The target was bS20, a protein of the small ribosomal subunit, from Fibrobacterota.

Target sequence: MPSHKSCRKRIATSKKQNVRNRTAKSRMNTAIKRVLSAKDSTSAQTELKNAYSVIDKTAQAGIIHRNMAANRKASLAKAVRKIGA

The binding site spanned two helical stretches and the loops after them, mixing lysines and arginines with hydrophobic side chains. The binder was a nanobody, numbered here sequentially along its chain.

Starting nanobody: EVQLVESGGGLVQAGGSLRLSCAASGRTSSIYTMGWFRQAPGKERTFVARILWDNGKAYYADSVKGRFTISRDNAKNTVYLQMNSLKPEDTAIYYCAAIVILPDGDVLDYWGQGTQVTVSS

Predicted complex (target, then binder):
Amino acid sequence: MPSHKSCRKRIATSKKQNVRNRTAKSRMNTAIKRVLSAKDSTSAQTELKNAYSVIDKTAQAGIIHRNMAANRKASLAKAVRKIGA
Amino acid sequence: EVQLVESGGGLVQAGGSLRLSCAASGRTSSIYTMGWFRQAPGKERTFVARILWDNGKAYYADSVKGRFTISRDNAKNTVYLQMNSLKPEDTAIYYCAAIVILPDGDVLDYWGQGTQVTVSS
């Protein structure tokens, strides 16, 4: 399978995309965790702005669809209201 | 999917104590934080306390600080709320909640059915 020149190129390109995808998803999850570990509503709102930026950048890089980015932001905003403001 | 079951509610005189328990079952490995909310008759559900699952850091509503203590037992997937110096104003249905973060970044919340706490004067 990977012995063909075009197969090797396609496999190598797919590996690079998978690393980018895992790195971006990890960055996104770290930002989400920072929001959910905030001690109060004020600091949670500050971290939420950073998480929105990270989620949007992930979508701009084509790693997630824009509809998924919107869903993640909405779910996170809902969770922030429950943190204890 | 996570199921939450509360227990430990009841009737108690003012100044008394109760301990609530909330056991989580199902796909509990993704739980990030658990906590307690309460709803008095005719009022909105309000935050009481929460605890971060991996480091045990706890946060409290101002109205319960110094009287209530949240703790967790990771091996039993259970969170506790020790309620001391209870006041009639603490009368409410107490709901357990869990926040789950999925590997794809989705954030889900799960709720128990609630347990009644009634504090008589």
């Amino acid at each position: 399978m990977p012995s063909h020149k075009s197969c090797r190129k396609r496999i190598a390109t797919s590996k690079k995309q998978n690393v980018r995808n895992r790195t971006a998803k990890s960055r996104m999850n770290t930002a989400i965790k920072r929001v959910l570990s905030a001690k109060d509503s004020t600091s949670a709102q500050t971290e939420l702005k950073n998480a929105y930026s990270v989620i949007d950048k992930t979508a701009q890089a084509g790693i997630i669809h824009r509809n998924m980015a919107a869903n993640r932001k909405a779910s996170l905003a809902k969770a922030v209201r429950k943190i204890g403001a | 999917e996570v199921q939450l079951v509360e227990s430990g509610g009841g009737l108690v005189q003012a100044g008394g104590s109760l301990r609530l328990s909330c056991a989580a079952s199902g796909r509990t490995s993704s739980i990030y934080t658990m906590g307690w909310f309460r709803q008095a008759p005719g009022k909105e559900r309000t935050f009481v306390a929460r605890i971060l699952w991996d480091n045990g850091k706890a946060y409290y509503a101002d109205s319960v600080k110094g009287r209530f203590t949240i703790s967790r037992d990771n091996a039993k997937n259970t969170v506790y709320l020790q309620m001391n110096s209870l006041k009639p104003e603490d009368t409410a249905i107490y709901y357990c909640a869990a926040i789950v973060i999925l590997p794809d970044g989705d954030v889900l919340d799960y709720w128990g059915q609630g347990t009644q706490v009634t504090v008589s004067s």

All structures and binding changes described here were predicted by computation, and none was observed experimentally.

At the start, the nanobody's CDR1 lay against target K33 and L36, CDR2 met the stretch from L36 to K39, and CDR3 reached across both helices. Framework residues covered target K82 and G84. Each mutant was compared with the parent sequence, meaning the best design up to that point.

## Mutant 1: P103A

The CDR3 change P103A was predicted to be neutral. Proline had made a backbone hydrogen bond to target N29, whereas alanine only grazed that residue. Neither this bond nor the rigid ring seemed essential, and the parent sequence was kept.

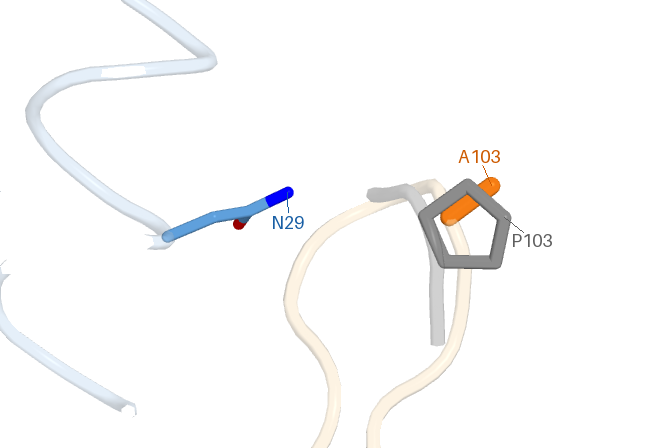
P103A beside target N29, with the old side chain in gray, the new one in orange and the target in blue. The close-ups each come from a single predicted structure, whose polar contacts are dashed; the description keeps to bonds found in a majority of the models.

## Mutant 2: L52A and Y59R

With L52A and Y59R in CDR2, the nanobody was predicted to bind more weakly. L52 had rested on target S37, while Y59 had hydrogen-bonded to the S37 backbone and lain against K39. The mutant could not be placed reliably, so lost packing and repulsion between arginine and K39 remained only possible explanations.

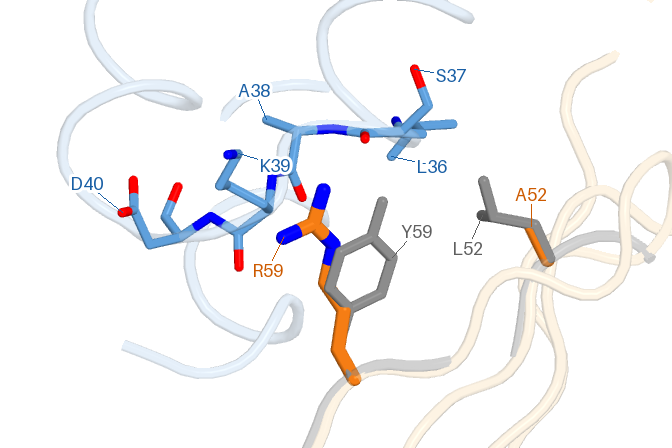
L52A and Y59R, overlaid on the earlier pose, near target L36 to D40.

## Mutant 3: P103E

P103E left predicted binding about the same. Glutamate preserved the backbone hydrogen bond to target N29 but found no salt bridge. With proline, alanine and glutamate performing alike, this side chain appeared to matter little.

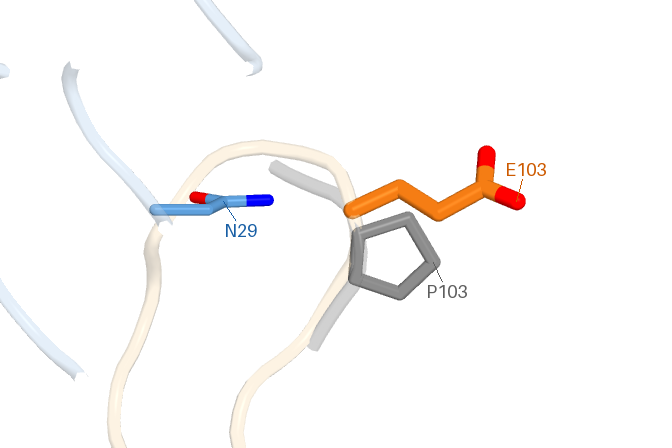
P103E beside target N29.

## Mutant 4: D104E

Lengthening a CDR3 acid through D104E was predicted to be neutral. The backbone hydrogen bond to target R72 survived, but the salt bridge to it disappeared. That ion pair evidently added little, as is common where water competes for the charges.

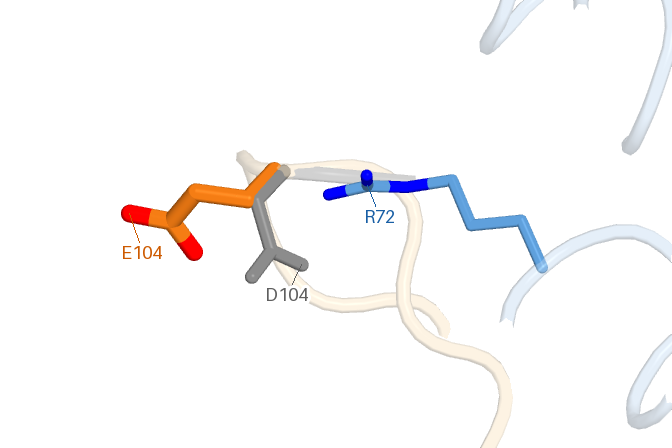
D104E beside target R72.

## Mutant 5: L102A and V107A

Together, the CDR3 changes L102A and V107A were predicted to be deleterious. L102 had only brushed target N29, and V107 had lightly touched I32, L36, S75, L76 and A79. No dependable pose emerged. Such light contacts did not readily explain the loss, though either side chain may have supported the loop's shape.

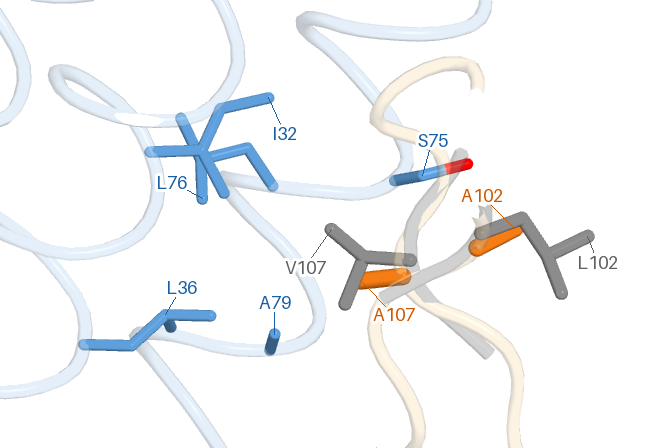
L102A and V107A, with target I32, L36, S75, L76 and A79.

## Mutant 6: Y32F and D104F

The mutant carrying Y32F in CDR1 and D104F in CDR3 was predicted to bind more tightly, and it became the parent sequence. F32 stayed against target K33 and L36 without tyrosine's hydroxyl. F104 kept the backbone hydrogen bond to R72 and traded the salt bridge for contact with K25, while binder D106 lost its hydrogen bond to S75. Added nonpolar contact may have helped, since lysine's long stem can support a ring, but neither change was tested alone.

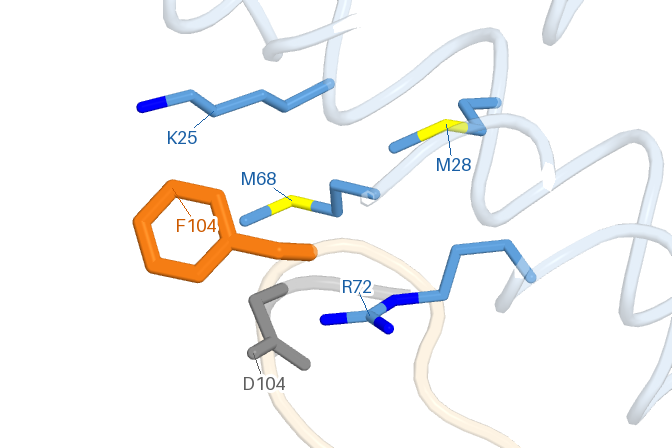
D104F among target K25, M28, M68 and R72.

## Mutant 7: Y59P and I99G

Combining Y59P in CDR2 with I99G in CDR3 was predicted to be strongly deleterious. The changes removed the tyrosine that met target S37 and K39 and the isoleucine that touched L36. Proline restricts a backbone and glycine loosens it, so either could also have disturbed the fold. The mutant's position on the target was uncertain.

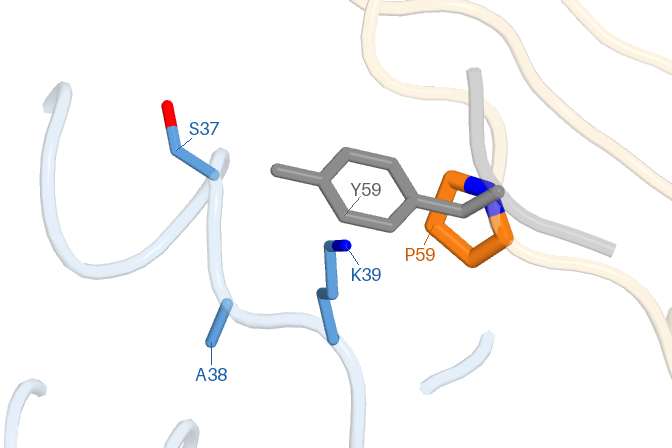
Y59P near target S37, A38 and K39.

## Mutant 8: R50S and F104Y

R50S in CDR2, paired with F104Y, gave a nanobody predicted to bind far more weakly, with no trustworthy pose. Binder R50 had hydrogen-bonded to the backbone of target L36 and A38, which serine was probably too short to reach. F104Y only added a hydroxyl to the ring beside K25, making R50S the likelier cause, although the pair could not establish that.

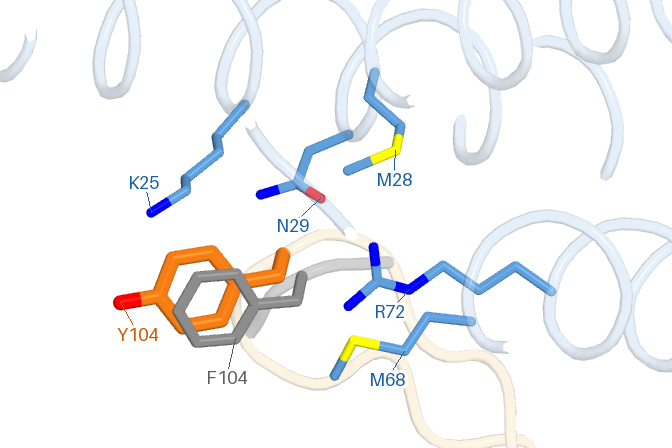
F104Y with target K25, M28, N29, M68 and R72.

## Mutant 9: G105R

The CDR3 mutant G105R was predicted to bind more weakly. Glycine had made a backbone hydrogen bond to target N29. Arginine instead bonded to the K25 backbone and lay along K25, M28, N29 and I32, while binder F104 lost its contact with K25. A broader footprint did not help, perhaps because the bulky cation crowded the loop against an already basic surface.

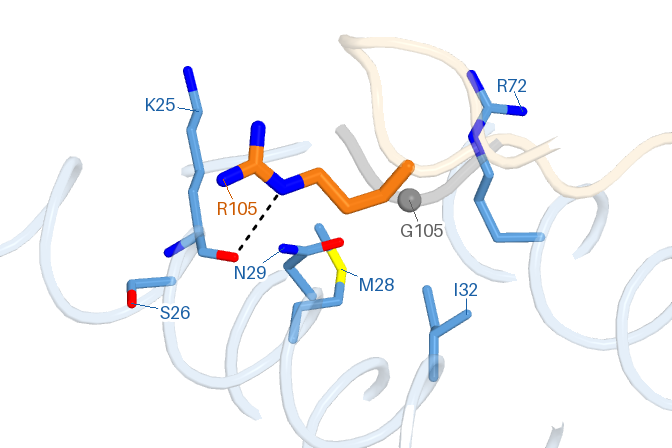
G105R near target K25, M28, N29, I32 and R72.

## Mutant 10: L52F

Enlarging a CDR2 side chain with L52F was predicted to be deleterious. Phenylalanine reached target L36 as well as S37, but binder R50 lost its hydrogen bond to the L36 backbone, and Y59 lost its bond to the S37 backbone. The ring seemed to gain contact by displacing its neighbors.

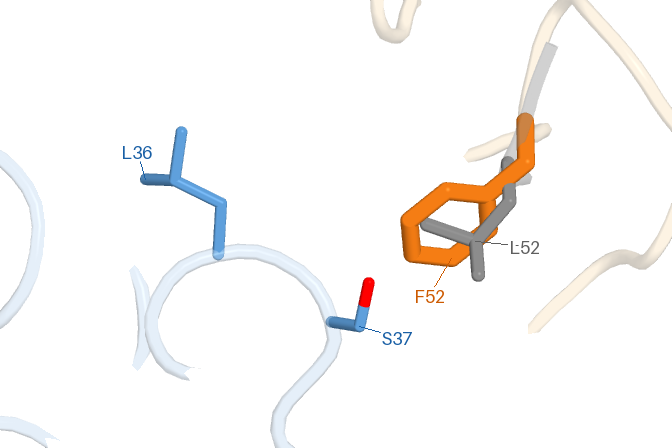
L52F beside target L36 and S37.

## Mutant 11: I101L

With I101L in CDR3, the nanobody was predicted to bind far more tightly, and this mutant became the parent sequence. Leucine retained contact with target K33 and L36 but gave up I32. Elsewhere, binder I99 gained contact with A79, and D109 settled against K78. Moving the side-chain branch one carbon outward may have let CDR3 sit better against the second helix.

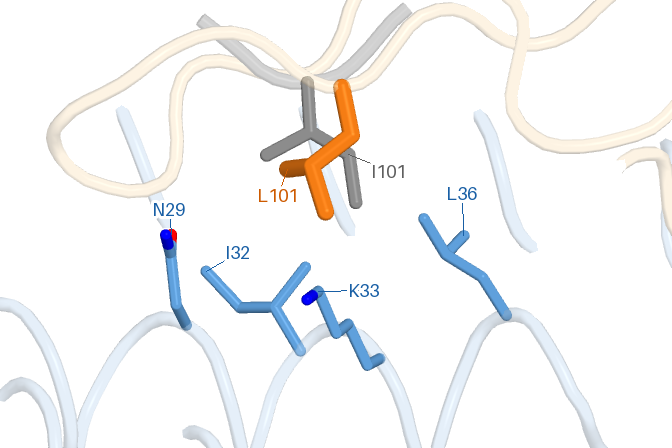
I101L with target N29, I32, K33 and L36.

## Mutant 12: F104E and D106L

The CDR3 pair F104E and D106L was predicted to be beneficial, and both changes were carried forward. E104 kept the backbone hydrogen bond to target R72 but lost the contact with K25. L106 stayed against R72 without aspartate's salt bridge. Leucine may have suited arginine's hydrocarbon stem while glutamate preserved a nearby negative charge, but their contributions could not be separated.

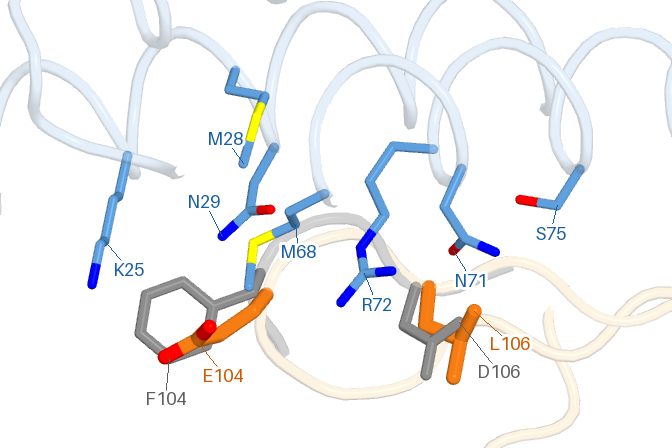
F104E and D106L, with target residues including K25, N71, R72 and S75.

## Mutant 13: D109E

Although chemically conservative, D109E in CDR3 was predicted to weaken binding. Aspartate had formed salt bridges with target K78 and K82. Glutamate kept the K82 bridge and hydrogen-bonded to the A79 backbone, but lost the K78 bridge. Binder R50, A97 and I99 also lost interactions with I83, K82 and A79, respectively. The extra carbon apparently spoiled a close fit.

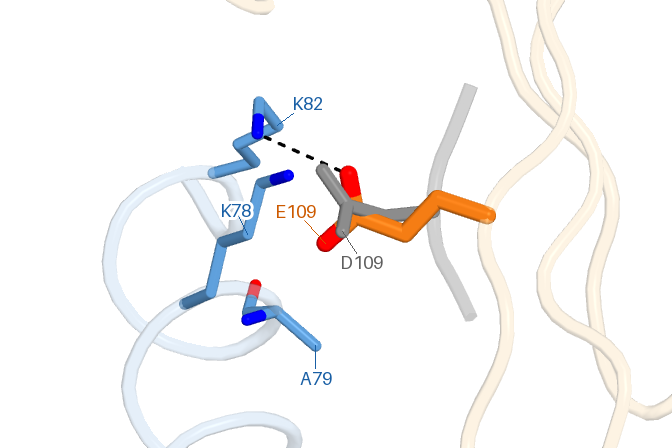
D109E near target K78, A79 and K82.

## Mutant 14: I99S

On its own, I99S was predicted to be strongly deleterious. Isoleucine had touched target L36, A79 and K82, spanning both helices, whereas serine offered only a hydrogen bond to K82. Binder F47 also lost contact with A85, A97 lost K82, and R50 lost its bond to the I83 backbone. A small polar group probably could not replace this central hydrophobic filling.

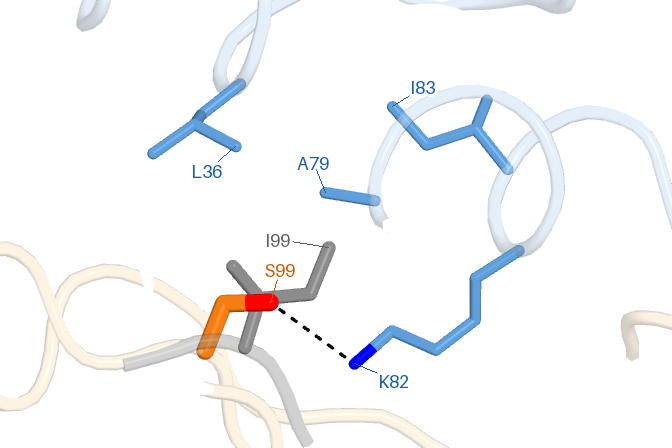
I99S among target L36, A79, K82 and I83.

## Mutant 15: Y59F

Y59F made no appreciable difference to predicted binding, so tyrosine stayed. Phenylalanine could not hydrogen-bond to the target S37 backbone, but it still lay against K39. The hydroxyl therefore appeared dispensable when the ring remained.

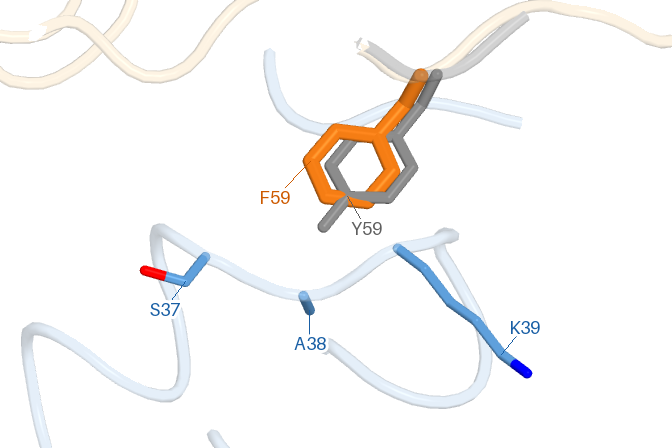
Y59F beside target S37, A38 and K39.

## Mutant 16: R50P and L101F

The mutant with R50P and L101F was predicted to bind far more weakly. Proline could not supply arginine's hydrogen bonds to the backbone of target L36, A38 and I83, and phenylalanine may have been too large for leucine's place beside K33. Without a reliable pose, both explanations remained tentative.

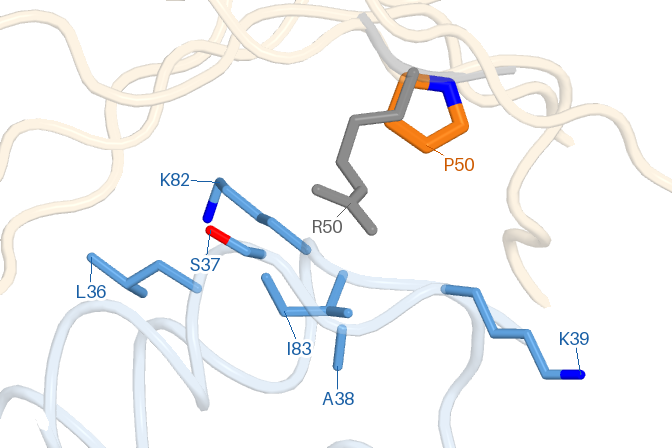
R50P, overlaid on the earlier pose, near target L36, A38 and I83.

## Mutant 17: L106F

The change L106F was predicted to be neutral, and leucine was retained. Both side chains rested against target R72, suggesting that this spot had room for either an aliphatic or an aromatic group.

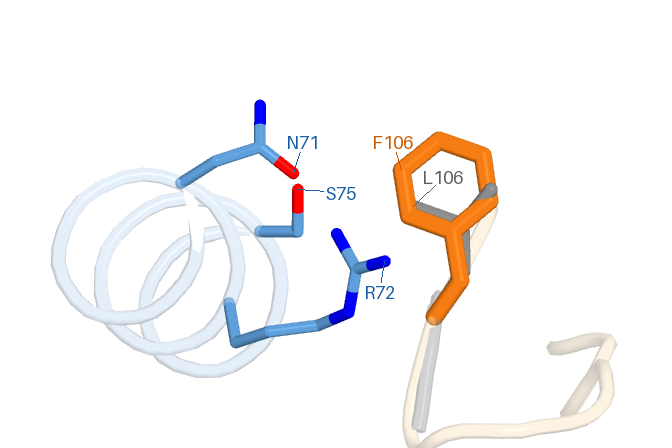
L106F with target N71, R72 and S75.

## Mutant 18: Y59E and L101I

Y59E together with the reversion L101I was predicted to be strongly deleterious. E59 touched target K39 but formed no salt bridge and lost the bond to the S37 backbone. I101 regained contact with L36. Binder F37 picked up I83, while R50 lost its hold on I83 and F47 lost G84. The result agreed with the earlier preference for leucine at 101, though losing the ring at 59 may also have contributed.

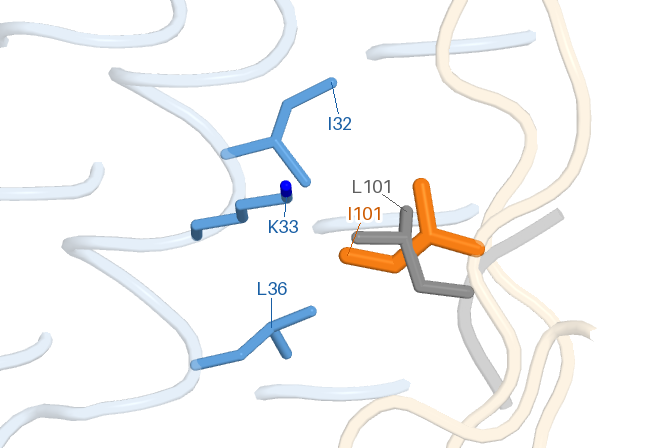
L101I near target I32, K33 and L36.

## Mutant 19: R50W

The single change R50W was predicted to weaken binding greatly. Tryptophan still touched target I83 but made none of arginine's hydrogen bonds to the L36, A38 and I83 backbone. Binder F37 shifted from K82 to I83, and F47 lost G84 and A85. Bulk apparently could not replace arginine's ability to reach several backbone carbonyls at once.

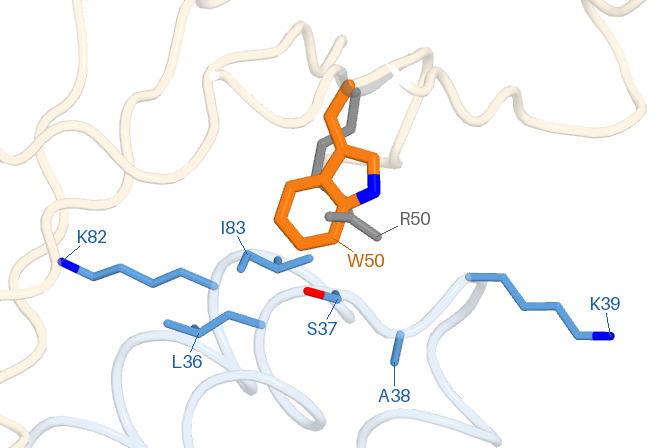
R50W near target L36, A38, K82 and I83.

## What the target favored

The best design was mutant 12, which differed from the start by Y32F, I101L, D104E and D106L. It was predicted to bind far more tightly than the starting nanobody, with a confidently modelled interface.

Final nanobody: EVQLVESGGGLVQAGGSLRLSCAASGRTSSIFTMGWFRQAPGKERTFVARILWDNGKAYYADSVKGRFTISRDNAKNTVYLQMNSLKPEDTAIYYCAAIVLLPEGLVLDYWGQGTQVTVSS

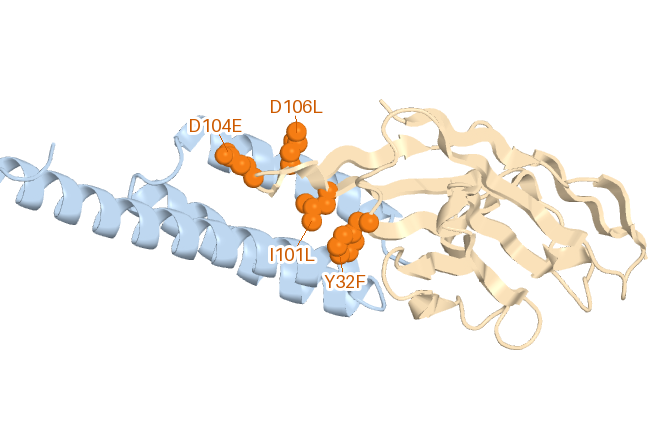
The final complex, with the target in pale blue, the nanobody in pale orange and the changed side chains as orange spheres.

The predictions favored arginine at binder position 50, tying together the target's loop backbones, and a hydrophobic isoleucine at 99, between target L36, A79 and K82. They preferred leucine to isoleucine at 101, beside K33, and the short aspartate at 109, pairing with K78 and K82. Framework F37, F47 and W111 covered the target from K82 to A85, although they were never varied.

Other positions allowed more choice. Tyrosine or phenylalanine served at 59, leucine or phenylalanine served at 106, and 103 tolerated varied side chains. Position 104 kept its backbone bond to target R72 with either an acid or phenylalanine.

The predictions argued against a large ring at 50 or 52, a small polar residue at 99, arginine in place of G105, and a longer acid at 109. Although the site was rich in positive charge, salt bridges to R72 appeared dispensable, and close fit seemed to matter more than charge alone.